Swaps in a minibinder against a short-chain dehydrogenase/reductase

The target is a short-chain dehydrogenase/reductase (SDR) from Alphaproteobacteria, and the sequence used may be one domain of the protein.

Target sequence: MALPHLKATKGCIVHTASVSGTGGDWDMTAYNAAKDAVVNFTRALALDLGKSGICVNAVAPALTESDLTKDMLDDEALIAKFHERSALGKHARAEDIAGPVTFLASDDAALVTGAILAVDAGISASNGQPG

The binder is a minibinder of 71 residues.

Starting sequence: SHPGEIRPQIPKHGTTLVRFPNAMLYIYLLDENDNILYEAEARDSYTFDPAEKVDTDGPVYLRAIYEEDDN

This is the structural model for those sequences.
């Protein structure tokens, strides 16, 4: 079988960024800046560790269920707006983020480094025009 | 084989996974003066959020030492 010929990495790091680190949103200036830093840390570290055979990537979720988002999730009108802006019409649970992280940490991602992978139900795929 | 080591500055917030398969991992969170703020041992991988482990005003560095299994 051809699978034994796949090259494994020495190791990896996977960060959690946000769509707020790849595009701006309202009333979240400091959070946007912090998540922008995660995005560029990921790229810079990937370059520094590539010679060591270590991959460095990030996932970029959008609205995800957590203690931090609990109050937002109780606001039905607000959540409907988030769902309208996503291609899949929904927001994430924590386990929806875990699969992509596992992929980035696996040998299947051996040539993936410096990548920021949106895991956002498609919210960042649009150019802002109405659907 | 010889242990490997990395020591990057990392974001202070956000879940971070560090993985070195078939290895013992020794994870340290350091301040800019190399004081150990937090330490952990794990096999193969370790997932943490620095904000849950340390409370510091300055930058945070990850020191990861990985000792691969001999066989």
């Amino acid at each position: 079988m051809a699978l034994p010929h796949l090259k494994a990495t020495k190791g990896c790091i996977v960060h959690t960024a946000s769509v707020s680190g790849t595009g701006g949103d309202w009333d979240m200036t400091a959070y946007n800046a912090a998540k922008d830093a995660v995005v560029n840390f990921t790229r810079a570290l990937a370059l520094d560790l590539g010679k060591s055979g270590i991959c460095v990537n990030a996932v970029a979720p959008a609205l995800t269920e957590s203690d931090l988002t609990k109050d937002m999730l109780d606001d039905e009108a607000l959540i409907a707006k988030f769902h309208e802006r996503s291609a899949l019409g929904k927001h994430a649970r924590a386990e929806d983020i875990a699969g992509p992280v596992t992929f980035l940490a696996s040998d299947d991602a051996a040539l993936v480094t410096g990548a920021i992978l949106a895991v956002d139900a498609g919210i960042s795929a649009s150019n802002g025009q109405p659907g | 084989s010889h242990p490997g080591e990395i020591r990057p500055q990392i974001p202070k917030h956000g879940t971070t996974l560090v993985r070195f398969p078939n290895a013992m991992l020794y994870i340290y969170l350091l301040d800019e003066n190399d004081n150990i703020l937090y330490e952990a041992e794990a096999r193969d991988s370790y997932t943490f959020d620095p904000a849950e482990k340390v409370d510091t005003d300055g930058p945070v560095y990850l020191r990861a030492i990985y000792e691969e299994d001999d066989n």

The site on the target includes a strand from Gly11 to Thr16, with Lys10 and Ile54 nearby, and a largely nonpolar helical surface formed by Ala34, Lys35, Val38, Phe41, Leu45 and Leu49. Target Val101 and Ala105 lie in another helical stretch. Nothing here is measured in a lab: the structures are predicted, and every effect is judged by computation. Each candidate is compared with the parent sequence, meaning the best design so far.

The first candidate, P8V, ranks better. In the binder's first strand, Pro8 rests on target Leu45, whereas Val8 reaches both Leu45 and Leu49. Valine suits a strand and offers a branched, nonpolar surface to the leucines, which probably explains the gain. Further along, binder Thr16 now packs against target His15, while binder Thr15 gives up a hydrogen bond to target Thr16. Val8 joins the parent sequence.

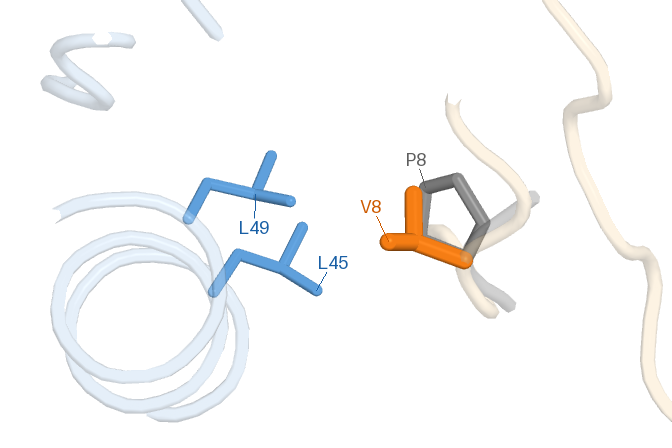
P8V beside target Leu45 and Leu49, with the old side chain in gray, the new one in orange and target residues in blue. Each close-up shows one of several predicted models, with close polar atoms joined by dashes; the description keeps to bonds found in a majority of the models.

With H13E/G14A, predicted binding is stronger. In the binder loop, His13 only grazes target Val38, and Gly14 hardly meets target Thr16 and Lys35. Glu13 instead lies against target Ala34 and makes a backbone hydrogen bond to Lys35, while the methyl group of Ala14 settles on target His15 and Val38. Binder Arg19 stops packing on target Cys12. The loop seems better seated, though the credit cannot be divided. Both swaps are kept.

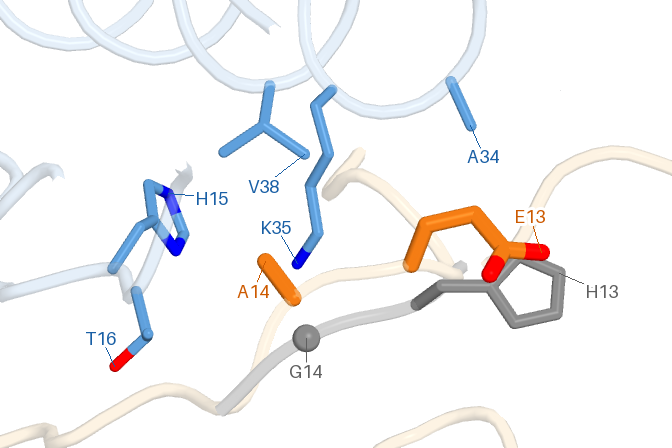
H13E/G14A with target His15, Thr16, Ala34, Lys35 and Val38.

Q9E/L17M/Y66I is predicted to be tolerated, ranking about level with the parent sequence. Binder Glu9 leans on target Phe41 as glutamine does. In the second strand, Met17 keeps the backbone pairing and packing of Leu17 with target Val14 and extends to Val101 and Ala105. Ile66 loses the faint touch of Tyr66 on target Ile54, and binder Ile6 slips off target Leu49. Gains and losses may cancel, and the parent sequence stays.

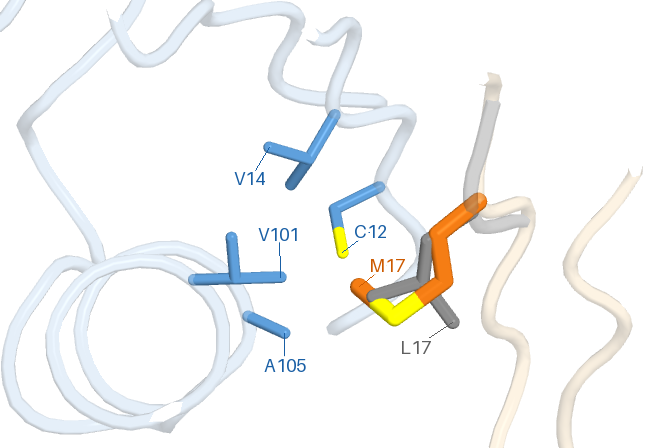
L17M with target Cys12, Val14, Val101 and Ala105.

A14K on its own is predicted to be severely damaging. Binder Ala14 fits against target His15 and Val38, but with lysine there the binder cannot be placed reliably. The likely reason is that a spot suited to a methyl group has no room for a long, charged side chain. Alanine stays.

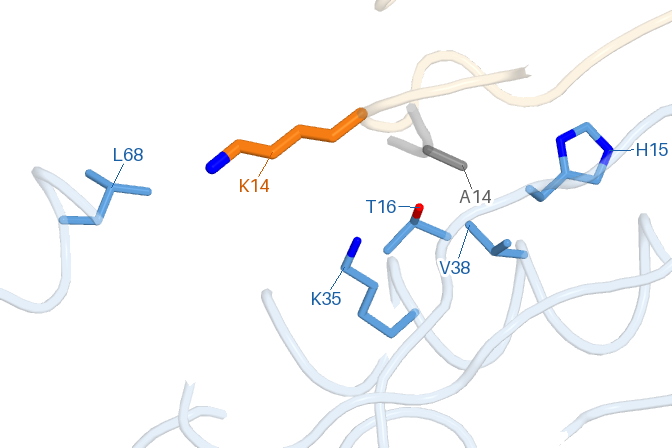
A14K with target His15, Thr16, Lys35, Val38 and Leu68.

The candidate I10V/P21I/Y66D ranks far worse. In the parent sequence these binder residues only skim the target: Ile10 at Phe41 and Leu45, Pro21 at Lys10, and Tyr66 at Ile54. The candidate has no dependable bound arrangement, a loss that such light contacts do not explain. A change in the binder's own shape is possible, and the swaps are dropped.

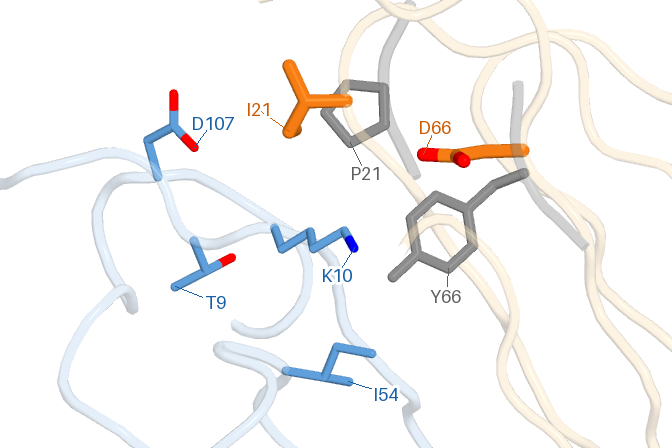
P21I/Y66D with target Thr9, Lys10, Ile54 and Asp107.

A14S/T16V/T47S is predicted to bind worse. Binder Ser14 still meets target Val38, but trades the packing of alanine on His15 for a hydrogen bond to the backbone of target Thr16. Binder Val16 still rests on target His15 but lacks the hydroxyl with which threonine bonds to it. Binder position 47 stays off the interface, and Arg19 regains its packing on target Cys12. The weakened hold around target His15 is a plausible cause, though no single swap can be blamed. None is kept.

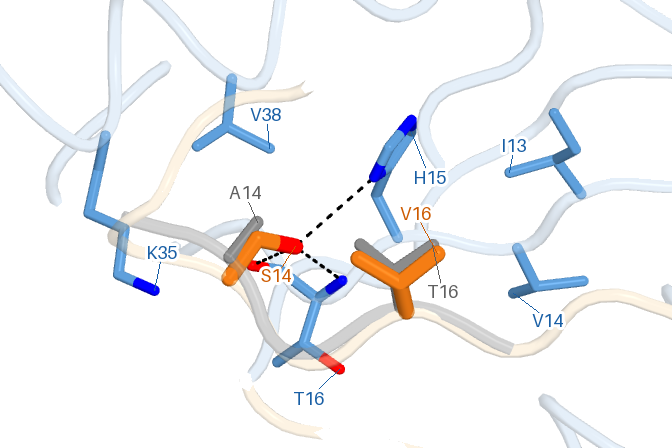
A14S/T16V with target Val14, His15, Thr16, Lys35 and Val38.

D49A/A64L leaves predicted binding essentially unchanged. Binder position 49 is in a loop and position 64 is in the sixth strand, and neither has lasting contact with the target before or after. That fits the neutral result, and the parent sequence stands.

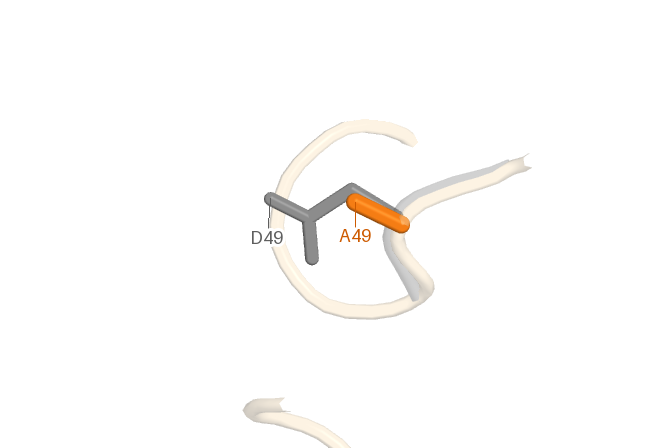
D49A, with no target residue near enough to be drawn.

For P11M/A14L/R19I, predicted binding is much weaker. The candidate replaces binder Pro11, which nestles against target His15, Val38 and Phe41, and enlarges the neighboring Ala14. It also removes Arg19, which pairs with the backbone of target Cys12 and hydrogen-bonds to that of Ala105. No trustworthy complex emerges. Crowding by Leu14 would agree with the lysine result, but either of the other swaps could contribute. All are discarded.

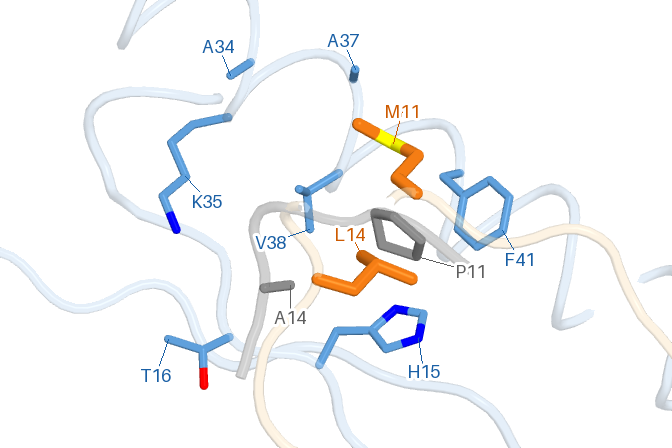
P11M/A14L with target His15, Ala34, Ala37, Val38 and Phe41.

V8T/P11I/L17I also ranks far worse. Binder Thr8 keeps target Leu45 but loses Leu49. Ile11 holds target Val38 and Phe41 and picks up Ala37, but leaves His15. Ile17 retains the contacts of leucine with target Val14 and adds Val101. Elsewhere, binder Ile6 loses target Leu49, Gln9 loses target Phe41, and Thr16 loses its hydrogen bond to target His15. The first strand appears to loosen from the helix, perhaps through the polar Thr8 or the loss of the rigid proline. The parent sequence is retained.

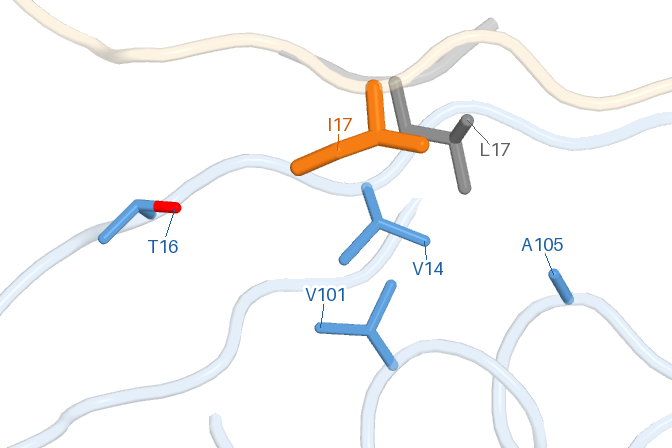
L17I with target Val14, Thr16, Val101 and Ala105.

P3Y/Y38W/E41R is predicted to be advantageous. Binder position 3 lies in the first strand and positions 38 and 41 in the fourth, and none holds a steady contact with the target in either design. The contacts therefore do not explain the gain, which may come indirectly through the binder's fold. All three swaps enter the parent sequence.

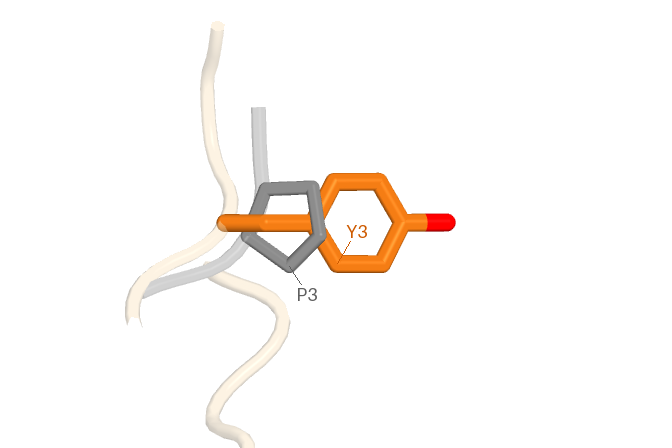
P3Y, with no target residue near enough to be drawn.

The single swap I6D is predicted to bind far worse. Binder Ile6 packs against target Leu49, whereas Asp6 finds no stable partner, and the hydrogen bond from binder Thr16 to target His15 also disappears. A short, charged side chain is costly to bury against leucine, which probably unsettles the wider interface. Isoleucine stays.

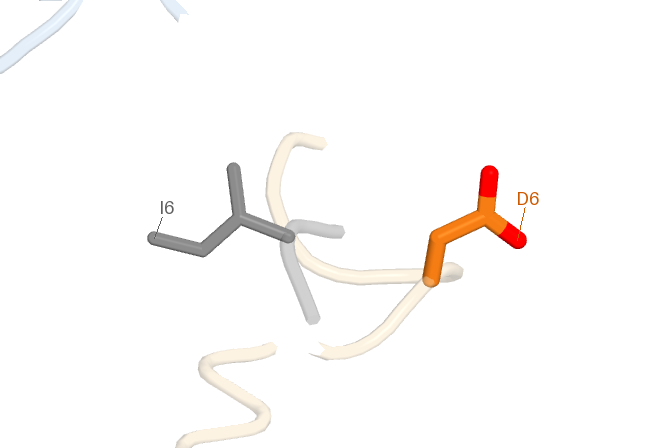
I6D, with the old binder laid onto the new pose and no target residue near enough to be drawn.

Predicted binding falls sharply with V18T/F20L/E68A. In the parent sequence, binder Val18 brushes target Cys12 and Ile13, Phe20 lies over target Gly11 and Ile54, and Glu68 is away from the interface. The candidate's position on the target becomes uncertain. Losing the flat aromatic ring over a glycine, or making the pairing strand more polar, could be responsible, but the effects are not separable. The swaps are dropped.

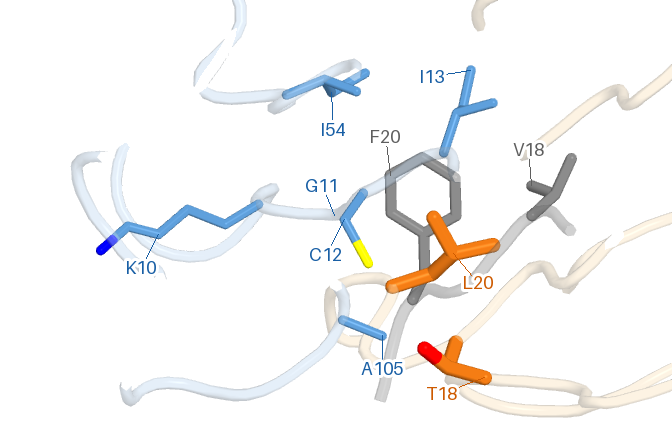
V18T/F20L with target Gly11, Cys12, Ile13, Ile54 and Ala105.

I6T ranks far worse than the parent sequence. Where binder Ile6 packs on target Leu49, Thr6 only just reaches Leu49 and Ile54. Threonine is branched like isoleucine and uncharged, but smaller and polar. Taken with the aspartate result, this suggests that the position needs nonpolar bulk and that avoiding charge is not enough. Ile6 remains.

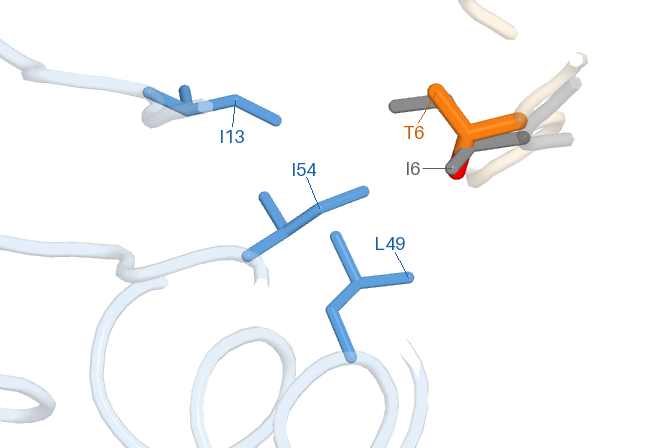
I6T with target Ile13, Leu49 and Ile54.

Q9W/Y66E is predicted to be strongly damaging. Binder Gln9 rests on target Phe41, but Trp9 makes only glancing contact despite its larger ring. Binder position 66 has no steady target contact in either design. The tryptophan may fit poorly, or Glu66 may disturb the binder's sixth strand. Both acidic residues tried at position 66 occur in much poorer candidates, though never alone. Neither swap is kept.

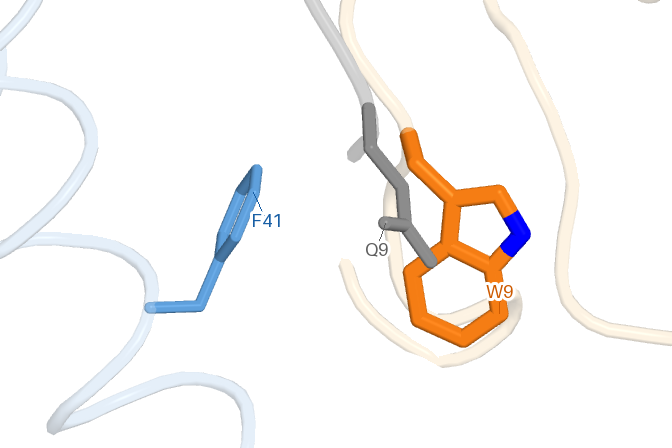
Q9W beside target Phe41.

With T15W/R19T, the candidate is predicted to bind much worse. Binder Thr15 pairs backbone to backbone with target Thr16, while Arg19 pairs with target Cys12 and both packs on Ala105 and bonds to its backbone. After the swaps, no convincing bound position is found. Threonine is probably too short to stand in for arginine, and the bulky tryptophan may disrupt the loop. The parent sequence is unchanged.

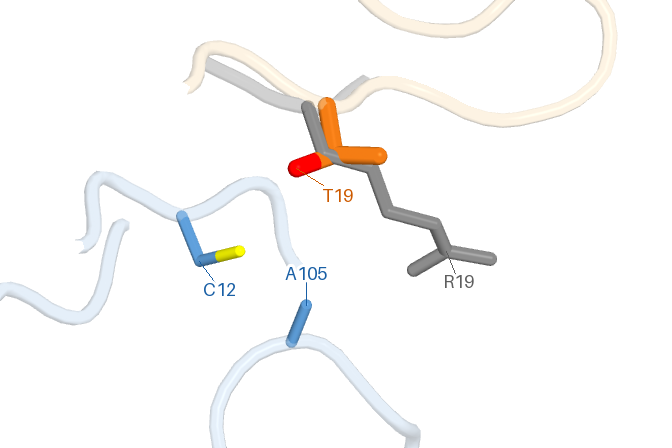
R19T with target Cys12 and Ala105, the variant laid onto the earlier design's pose.

M24R/R41E ranks about the same as the parent sequence. These binder positions, in the third and fourth strands, stay clear of the target. R41E restores the starting residue, which suggests that Arg41 is not essential to the earlier gain, unless Arg24 compensates. The swaps are not adopted.

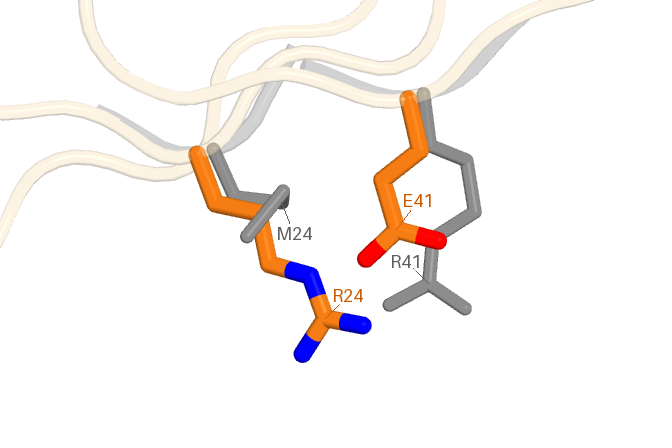
M24R/R41E, with no target residue near enough to be drawn.

The best design overall carries P3Y/P8V/H13E/G14A/Y38W/E41R. It ranks far better than the starting sequence, and its interface is predicted with confidence.

Final sequence: SHYGEIRVQIPKEATTLVRFPNAMLYIYLLDENDNILWEARARDSYTFDPAEKVDTDGPVYLRAIYEEDDN

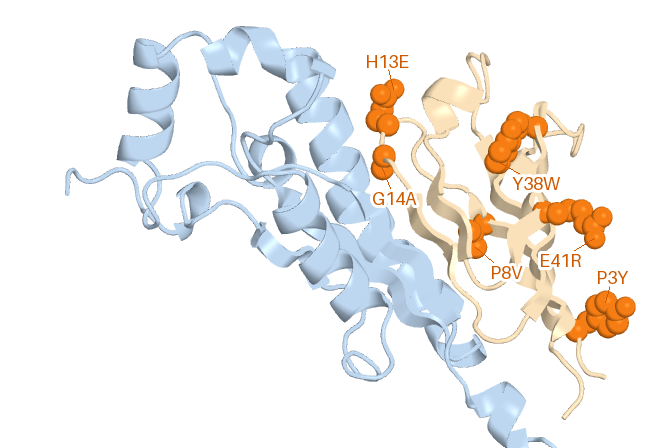
The whole final complex, with the target in pale blue, the binder in pale orange and side chains that differ from the start as orange spheres.

For this target, the predictions favor a binder that pairs with the target strand while covering the neighboring nonpolar helix. Binder Thr15, Leu17 and Arg19 supply the backbone pairing with target Thr16, Val14 and Cys12. Along that stretch, the best design has a hydroxyl at binder position 16 for target His15, a nonpolar side chain at 17 for target Val14, a long hydrogen-bond donor at 19 for target Ala105, and an aromatic ring at 20 for target Gly11 and Ile54. These preferences are tentative, since each position changes only alongside others.

On the helix side, single swaps give firmer evidence. They favor isoleucine at binder position 6 and valine at 8 for target Leu49 and Leu45, and a small alanine at 14 for target His15 and Val38. Binder Gln9, Pro11 and Glu13 complete the cover from target Phe41 to Ala34. The predictions argue against small polar or charged residues at binder position 6 and large ones at 14. With less certainty, they also discourage replacing binder Pro11, Arg19 or Phe20, placing tryptophan at 9 or 15, or putting an acidic residue at 66.